This site asks a binder to cope with mixed chemistry: a helix that sets acidic side chains beside hydrophobic ones, strands bearing aliphatic and aromatic groups, and a loop arginine. The target is a nuclear transport factor 2 family protein from Rhodobacterales, possibly one domain of it, and the binder is a nanobody.

Target: MSEFAAIETVLWDYLDGLYEGDADRLAGIFLPDANLYAVNDEGAATVLPRDTWLDVVRGRTSSKDSGNPSTNQVVWIDVTGTTAVARVLCSFPPNGFTDTLCLLKMAEGWKIIAKTYHVSPV

Starting nanobody: QVQLQESGGGLVQAGGSLRLSCAASGSDFSRSTMGWYRQAPGKQRELVAHSFTTGRTDYADSVKGRFTISRDNAKNTVYLQMNSLKPEDTAVYYCNAIVPLRGGLPKEYWGQGTQVTVSS

Backbone model:
Amino acid sequence: MSEFAAIETVLWDYLDGLYEGDADRLAGIFLPDANLYAVNDEGAATVLPRDTWLDVVRGRTSSKDSGNPSTNQVVWIDVTGTTAVARVLCSFPPNGFTDTLCLLKMAEGWKIIAKTYHVSPV
Amino acid sequence: QVQLQESGGGLVQAGGSLRLSCAASGSDFSRSTMGWYRQAPGKQRELVAHSFTTGRTDYADSVKGRFTISRDNAKNTVYLQMNSLKPEDTAVYYCNAIVPLRGGLPKEYWGQGTQVTVSS
Repeated sequence: MSEFAAIETVLWDYLDGLYEGDADRLAGIFLPDANLYAVNDEGAATVLPRDTWLDVVRGRTSSKDSGNPSTNQVVWIDVTGTTAVARVLCSFPPNGFTDTLCLLKMAEGWKIIAKTYHVSPV
Repeated sequence: QVQLQESGGGLVQAGGSLRLSCAASGSDFSRSTMGWYRQAPGKQRELVAHSFTTGRTDYADSVKGRFTISRDNAKNTVYLQMNSLKPEDTAVYYCNAIVPLRGGLPKEYWGQGTQVTVSS
């Protein structure tokens, strides 16, 4: 399996796991020390550690269980050695998400170490 | 809108105990990730403990075995029991909540903090 194909598998695990609210699946593809970053409405950077984010995912009604259609897309992947960056699109109405994911090639496979995201209306 | 109010801070001798409380209002507390953080003068704010919605807890290495986080969903309150206190535990302690909102967005809230001072 090419590096590109291996990364794409991780990205679909991410997109599907998020849509379904499957925190255990998400835990398997994020490094333990991974963080999620955004800019809040006040213009400040926010940091959400992986395990806190997984707890949020567990505690909410998923997009699937809310009856929302899946709008997931992989836009591009850029691979350099043991590092990669990817752009994906997903939604949770009324919000759309543009995610940029940073990945590292670990002995057990590609894992996400960082996510930045932008929220827009859908 | 969520508001968090800490209480229970104060001055205590080394080896002593304190119990911090954080009362939450304006949220679905049972679905919120709760935590305690601390900040000593001139240092970065650091995690002390999490109380996850699943009942799991998590602790900084420096406090394991001495501090216990717990929550009471009926009272919308999270607690931090601090035993065997040391001077290096001196800090402002902040309550934190991560609340799931509609549309897939979590929102983070902070309390104003309560001072804990441990004297030798």

Every structure and binding verdict here is computed, not measured. Mutations are always in the nanobody, and numbering is sequential rather than an antibody scheme.

## Arg56→Asn and Gly103→Leu

Arg56 in CDR2 grazes target Asp51, while the Gly103 backbone in CDR3 hydrogen-bonds to target Asn95. The pair is predicted to be severely damaging. No reliable complex emerges, and either mutation could be responsible.

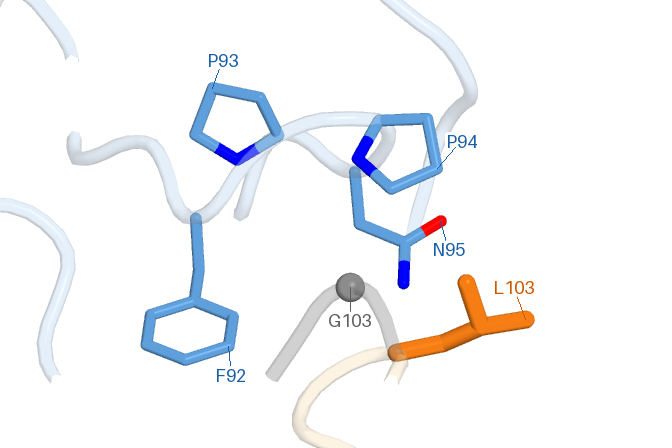
Gly103→Leu near target Phe92 and Asn95, with old side chains gray, new ones orange and target residues blue. These views use one predicted model apiece and draw its polar contacts as dashes; a bond that most other predictions lack is treated as absent in the text.

## Gly103→Ala

This variant changes only the glycine bonded to target Asn95. It is predicted to weaken binding, leaving the pose uncertain. Even a methyl group may crowd this turn or disfavor its backbone shape.

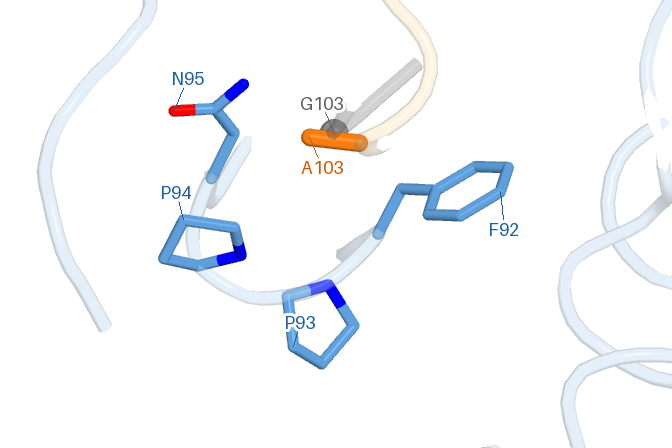
Gly103→Ala near target Phe92, Pro93, Pro94 and Asn95.

## Gly104→Arg

The neighboring glycine makes a backbone hydrogen bond to target Arg60. Arginine here is computed to be highly unfavorable. There is no dependable pose, but a long cation beside Arg60 is a plausible problem.

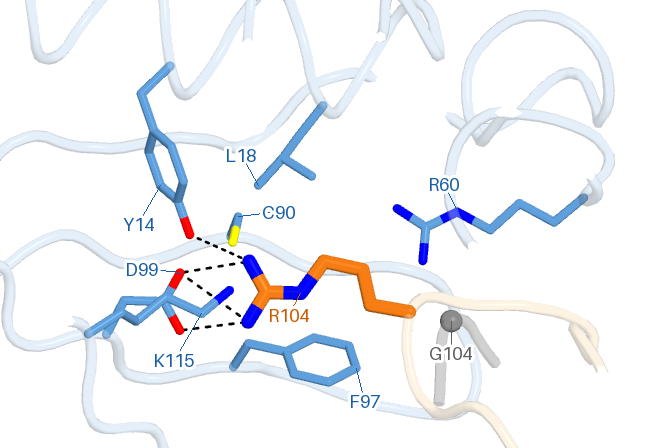
Gly104→Arg near target Arg60, Phe97 and Asp99.

## Phe52→Ile

Phe52 in CDR2 rests against target Asp51 and Asp55. The swap is predicted to weaken binding sharply, and the placement becomes unreliable. A branched side chain may cover this helix less well than a flat ring.

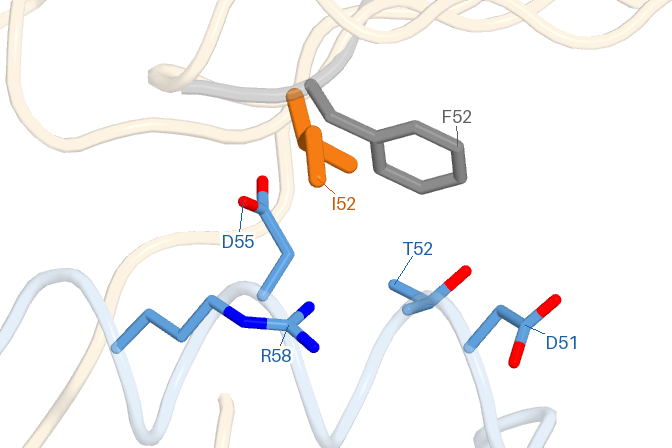
Phe52→Ile laid onto the baseline pose, near target Asp51 and Asp55.

## Thr33→Val and Gly103→Asp

Thr33 in CDR1 touches target Thr52 and hydrogen-bonds to target Asp55; Gly103 bonds to target Asn95. Together the mutations are predicted to be very damaging, with no trustworthy pose. Valine lacks the bonding hydroxyl, though replacing the glycine might alone explain it.

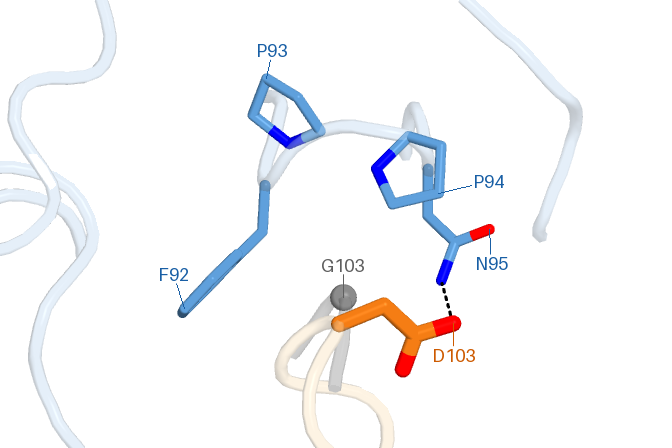
Gly103→Asp near target Pro94 and Asn95.

## Ile98→Val and Gly104→Thr

Ile98 in CDR3 contacts target Leu48, Thr52 and Val56, and Gly104 bonds to target Arg60. The variant is predicted to be tolerated, with essentially no change, and is not kept. Val98 retains only Thr52, Thr104 brushes target Asn95, and nanobody Leu105 leaves target Phe97. The contacts don't explain why these losses cost so little.

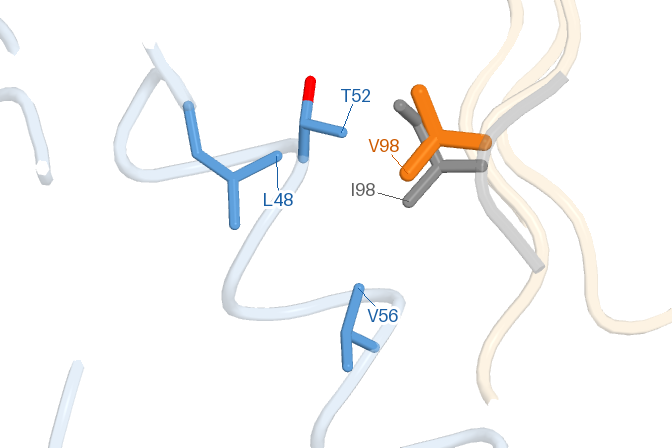
Ile98→Val near target Leu48, Thr52 and Val56.

## Leu105→Phe

Leu105 in CDR3 lies against target Phe97 and Val119. Phenylalanine is computed to be unfavorable and yields no convincing pose. Shape probably matters here as well as hydrophobicity.

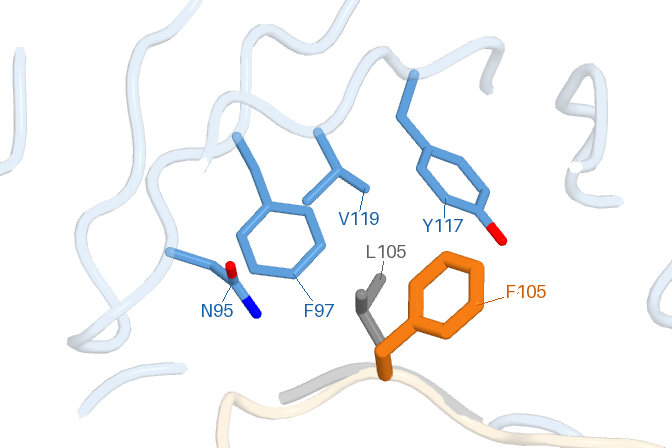
Leu105→Phe near target Phe97, Tyr117 and Val119.

## Arg102→Ser and Pro106→Arg

In CDR3, Arg102 skims target Asn95 and Pro106 contacts target Val56. This pair is predicted to strengthen binding greatly and becomes the baseline. Ser102 remains peripheral, while Arg106 spans target Leu48 and Val56 and hydrogen-bonds to target Tyr117. That reach may outweigh its proximity to positively charged target Arg60 and the loss of Gly104's backbone bond, although neither mutation is isolated.

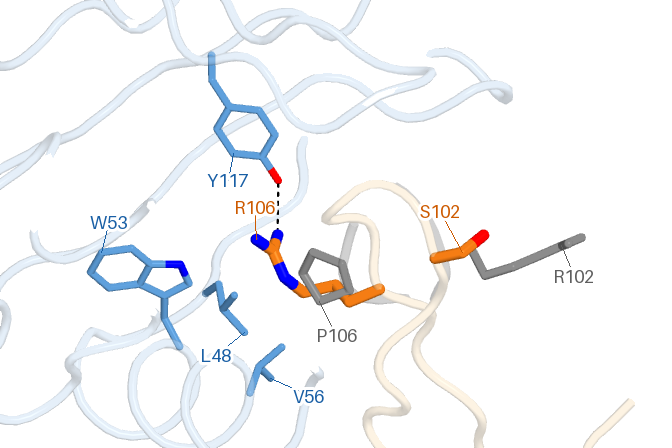
Pro106→Arg, made with Arg102→Ser, near target Leu48, Val56 and Tyr117.

## Ser102→Glu and Arg106→Tyr

Ser102 scarcely meets target Asn95; Arg106 contacts target Leu48, Val56 and Tyr117, close to Arg60. The change is predicted to be advantageous, and both mutations carry forward. Glu102 stays marginal, and Tyr106 keeps the hydrophobic contacts without the Tyr117 bond. Relieving repulsion from Arg60 may help, with either mutation contributing.

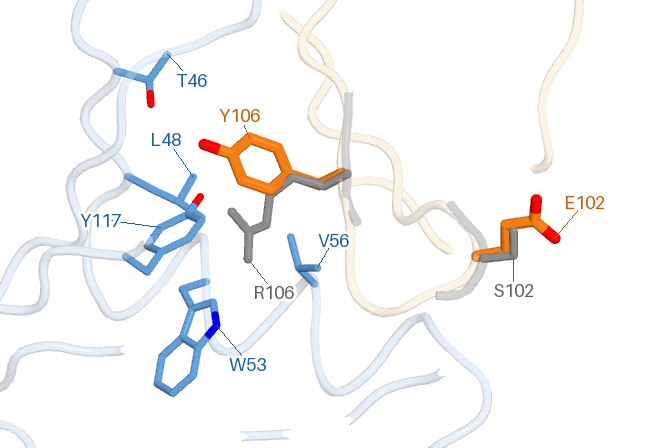
Arg106→Tyr, made with Ser102→Glu, near target Leu48, Val56 and Tyr117.

## Pro100→Trp

Pro100 in CDR3 sits against target Val56 and Gly59. Tryptophan is predicted to be severely damaging, and no credible complex forms. It likely adds too much bulk while removing proline's restraint on the loop.

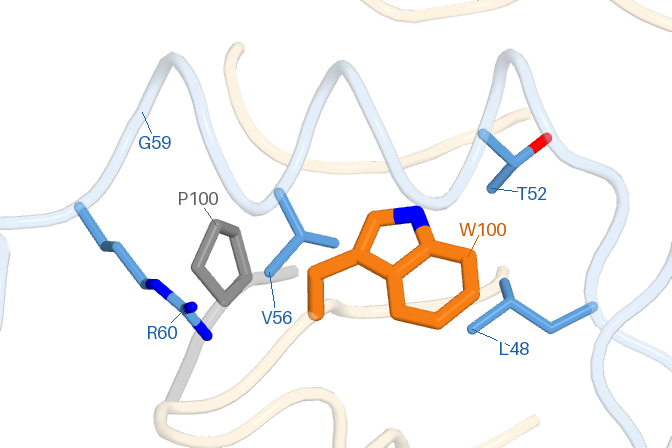
Pro100→Trp near target Val56, Gly59 and Arg60.

## Phe52→Arg and Tyr106→Asp

Phe52 covers target Asp51 and Asp55, and Tyr106 covers target Leu48 and Val56. Replacing both is computed to be strongly unfavorable, leaving the pose unresolved. Arginine might seem suited to the acids, but both rings are lost and aspartate is a poor match for a hydrophobic patch. Their separate effects are unknown.

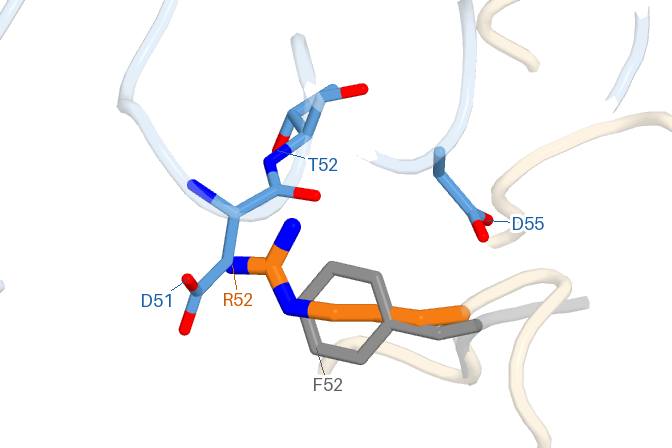
Phe52→Arg laid onto the baseline pose, near target Asp51 and Asp55.

## Thr53→Leu and Gly104→Lys

Thr53 in CDR2 hydrogen-bonds to target Asp55 through both backbone and side chain. Gly104, in this baseline, again bonds to target Arg60. The pair is predicted to weaken binding greatly. Leu53 reaches target Arg58 but loses the hydroxyl bond, Lys104 trades its backbone bond for packing against target Arg60, Phe92 and Phe97, and nanobody Pro100 leaves target Val56. The added packing apparently cannot repay the losses.

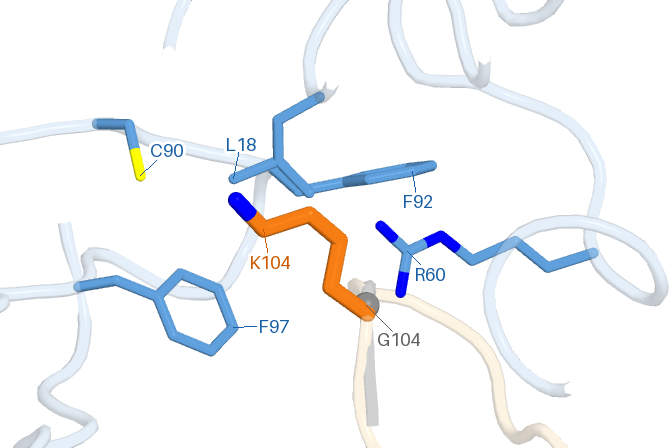
Gly104→Lys near target Arg60, Phe92 and Phe97.

## His50→Tyr and Gly104→Gln

His50 in CDR2 grazes target Thr52, and Gly104 bonds to target Arg60. The combination is computed to be very unfavorable. Tyr50 only brushes target Pro49 and Thr52. Gln104 meets target Phe92 and Phe97, while the backbone bond to Arg60 passes to nanobody Leu101, hinting at a shifted loop. Neither mutation can be singled out.

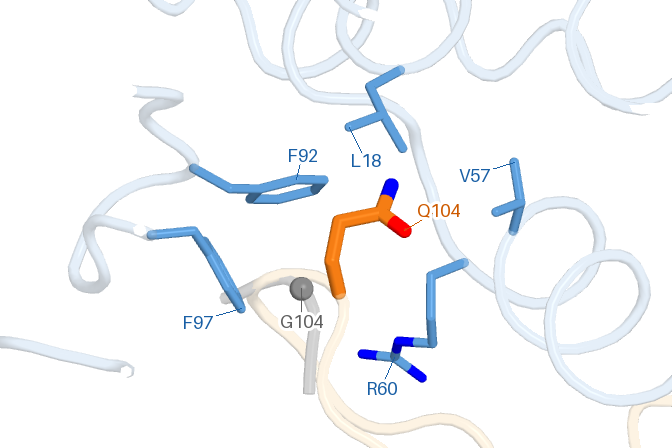
Gly104→Gln near target Arg60, Phe92 and Phe97.

## Gly104→Asn

Here the glycine bonded to target Arg60 changes alone. Asparagine is predicted to be damaging, even though it hydrogen-bonds to Arg60 and contacts target Phe92 and Phe97. Loop strain or burial of a polar amide might be the cost.

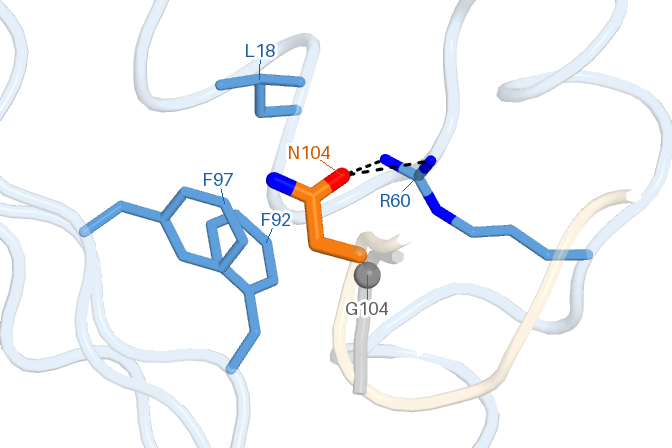
Gly104→Asn near target Arg60, Phe92 and Phe97.

## Gly104→Tyr

An aromatic ring now replaces the same glycine beside target Arg60. This is predicted to weaken binding. Tyr104 contacts target Leu18, Arg60, Ser63, Ser91, Phe92 and Phe97, but the backbone bond disappears and nanobody Leu105 leaves target Val119. Filling this space seems to displace the neighboring leucine.

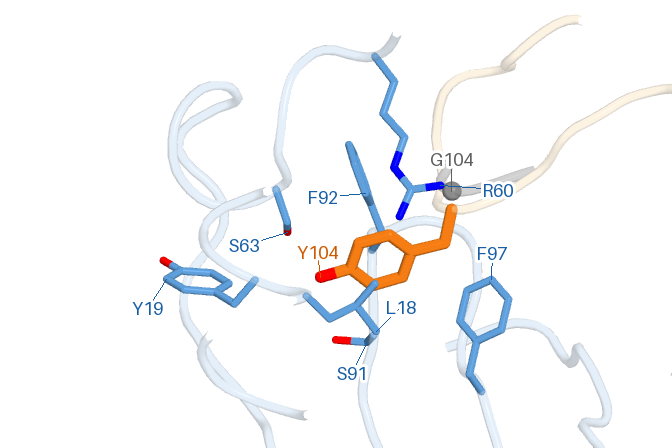
Gly104→Tyr near target Leu18, Arg60, Phe92 and Phe97.

## Ser32→His

Ser32 in CDR1 makes only glancing contact with target Asp55. Histidine is computed to be favorable and joins the baseline. It is equally peripheral, and nanobody Thr54 loses contact with target Arg58, so the contacts don't account for the gain.

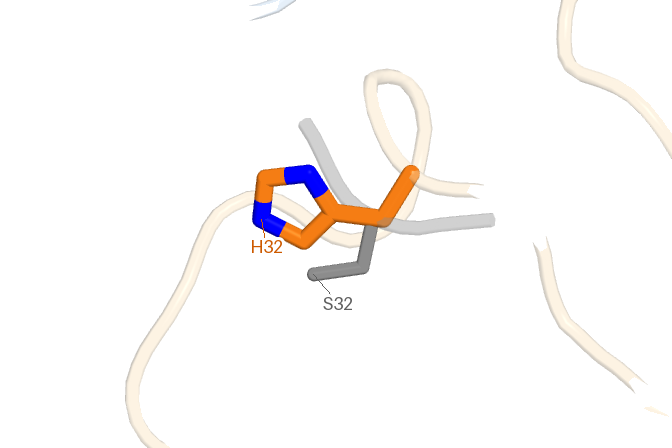
Ser32→His, with no target residue close enough to draw.

## Arg31→Tyr and Thr53→Tyr

Arg31 in CDR1 lies against target Gly59 and hydrogen-bonds to its backbone; Thr53 bonds to target Asp55. The tyrosines are predicted to be damaging. Tyr31 only skims Asp55 and Gly59, while Tyr53 keeps the backbone bond and reaches target Arg58. Both original side-chain hydrogen bonds are gone, which probably outweighs the extra packing.

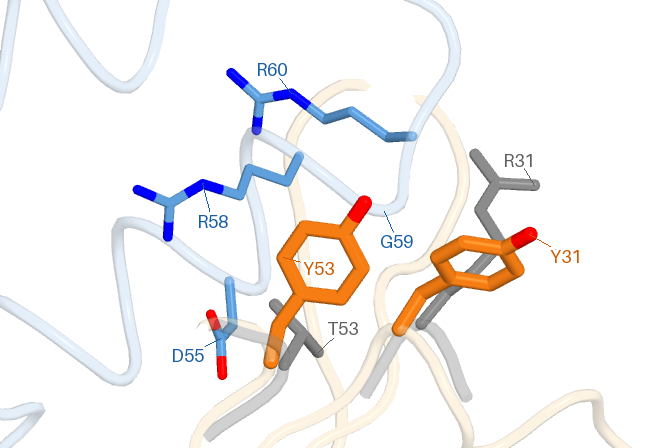
Thr53→Tyr and Arg31→Tyr near target Asp55, Arg58 and Gly59.

## Pro100→Ile and Leu105→Thr

Pro100 now contacts target Val56, Gly59 and Arg60, and Leu105 contacts target Phe97 and Val119. This variant is computed to be highly unfavorable. Ile100 loses Arg60, while the smaller, polar Thr105 keeps both partners. Nanobody His50 and Tyr106 gain hydrogen bonds to target Thr52 and Tyr117, respectively, but nanobody Arg31 releases Gly59 and nanobody Asp58 approaches the similarly charged target Asp51. The binder may have settled less snugly, through either mutation.

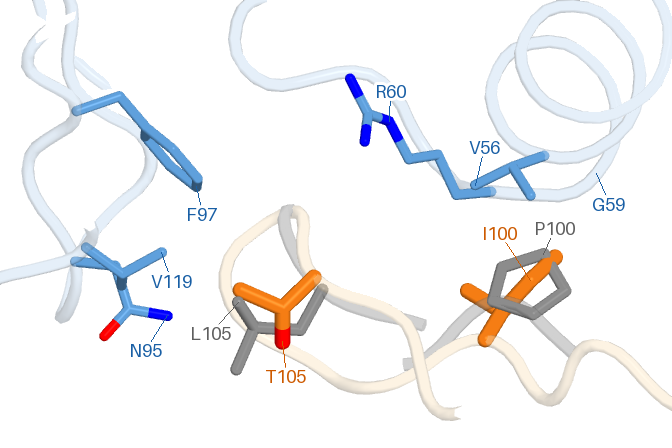
Leu105→Thr and Pro100→Ile near target Val56, Gly59, Phe97 and Val119.

## What this target wants

The best design carries Ser32→His, Arg102→Glu and Pro106→Tyr. It has a confidently modelled interface and is predicted to bind far more strongly than the start.

Final nanobody: QVQLQESGGGLVQAGGSLRLSCAASGSDFSRHTMGWYRQAPGKQRELVAHSFTTGRTDYADSVKGRFTISRDNAKNTVYLQMNSLKPEDTAVYYCNAIVPLEGGLYKEYWGQGTQVTVSS

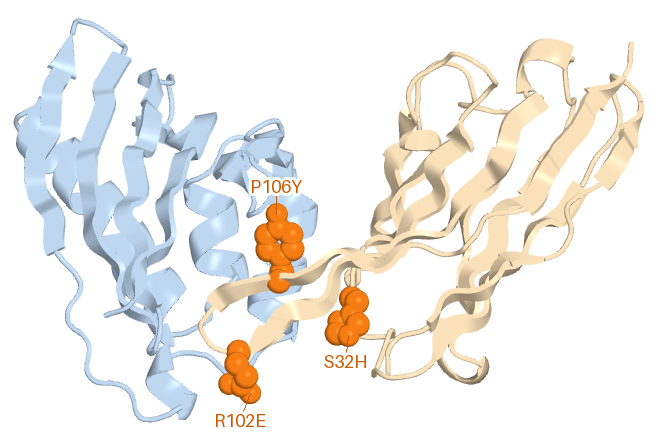
The final complex, target pale blue and nanobody pale orange, with changed side chains as orange spheres.

Along the target helix, the predictions favor small hydroxyl donors at nanobody positions 33 and 53 for Asp55, a flat ring at 52, and arginine at 31 for the Gly59 backbone. In the final model, nanobody Arg56 also forms a salt bridge with target Asp51.

In CDR3, they favor proline at 100, glycine at 103 for target Asn95, leucine at 105 for target Phe97 and Val119, and a large neutral side chain such as tyrosine at 106 for target Leu48 and Val56. His32 and Glu102 accompany predicted gains without substantial contacts.

The predictions argue against adding a side chain at 103, trading away the hydrogen bonds to Asp55, or filling the space beside 104. Glycine is the safest choice there: only threonine, in a paired variant, is predicted to be tolerated, and larger residues fare worse even when they touch more of the target.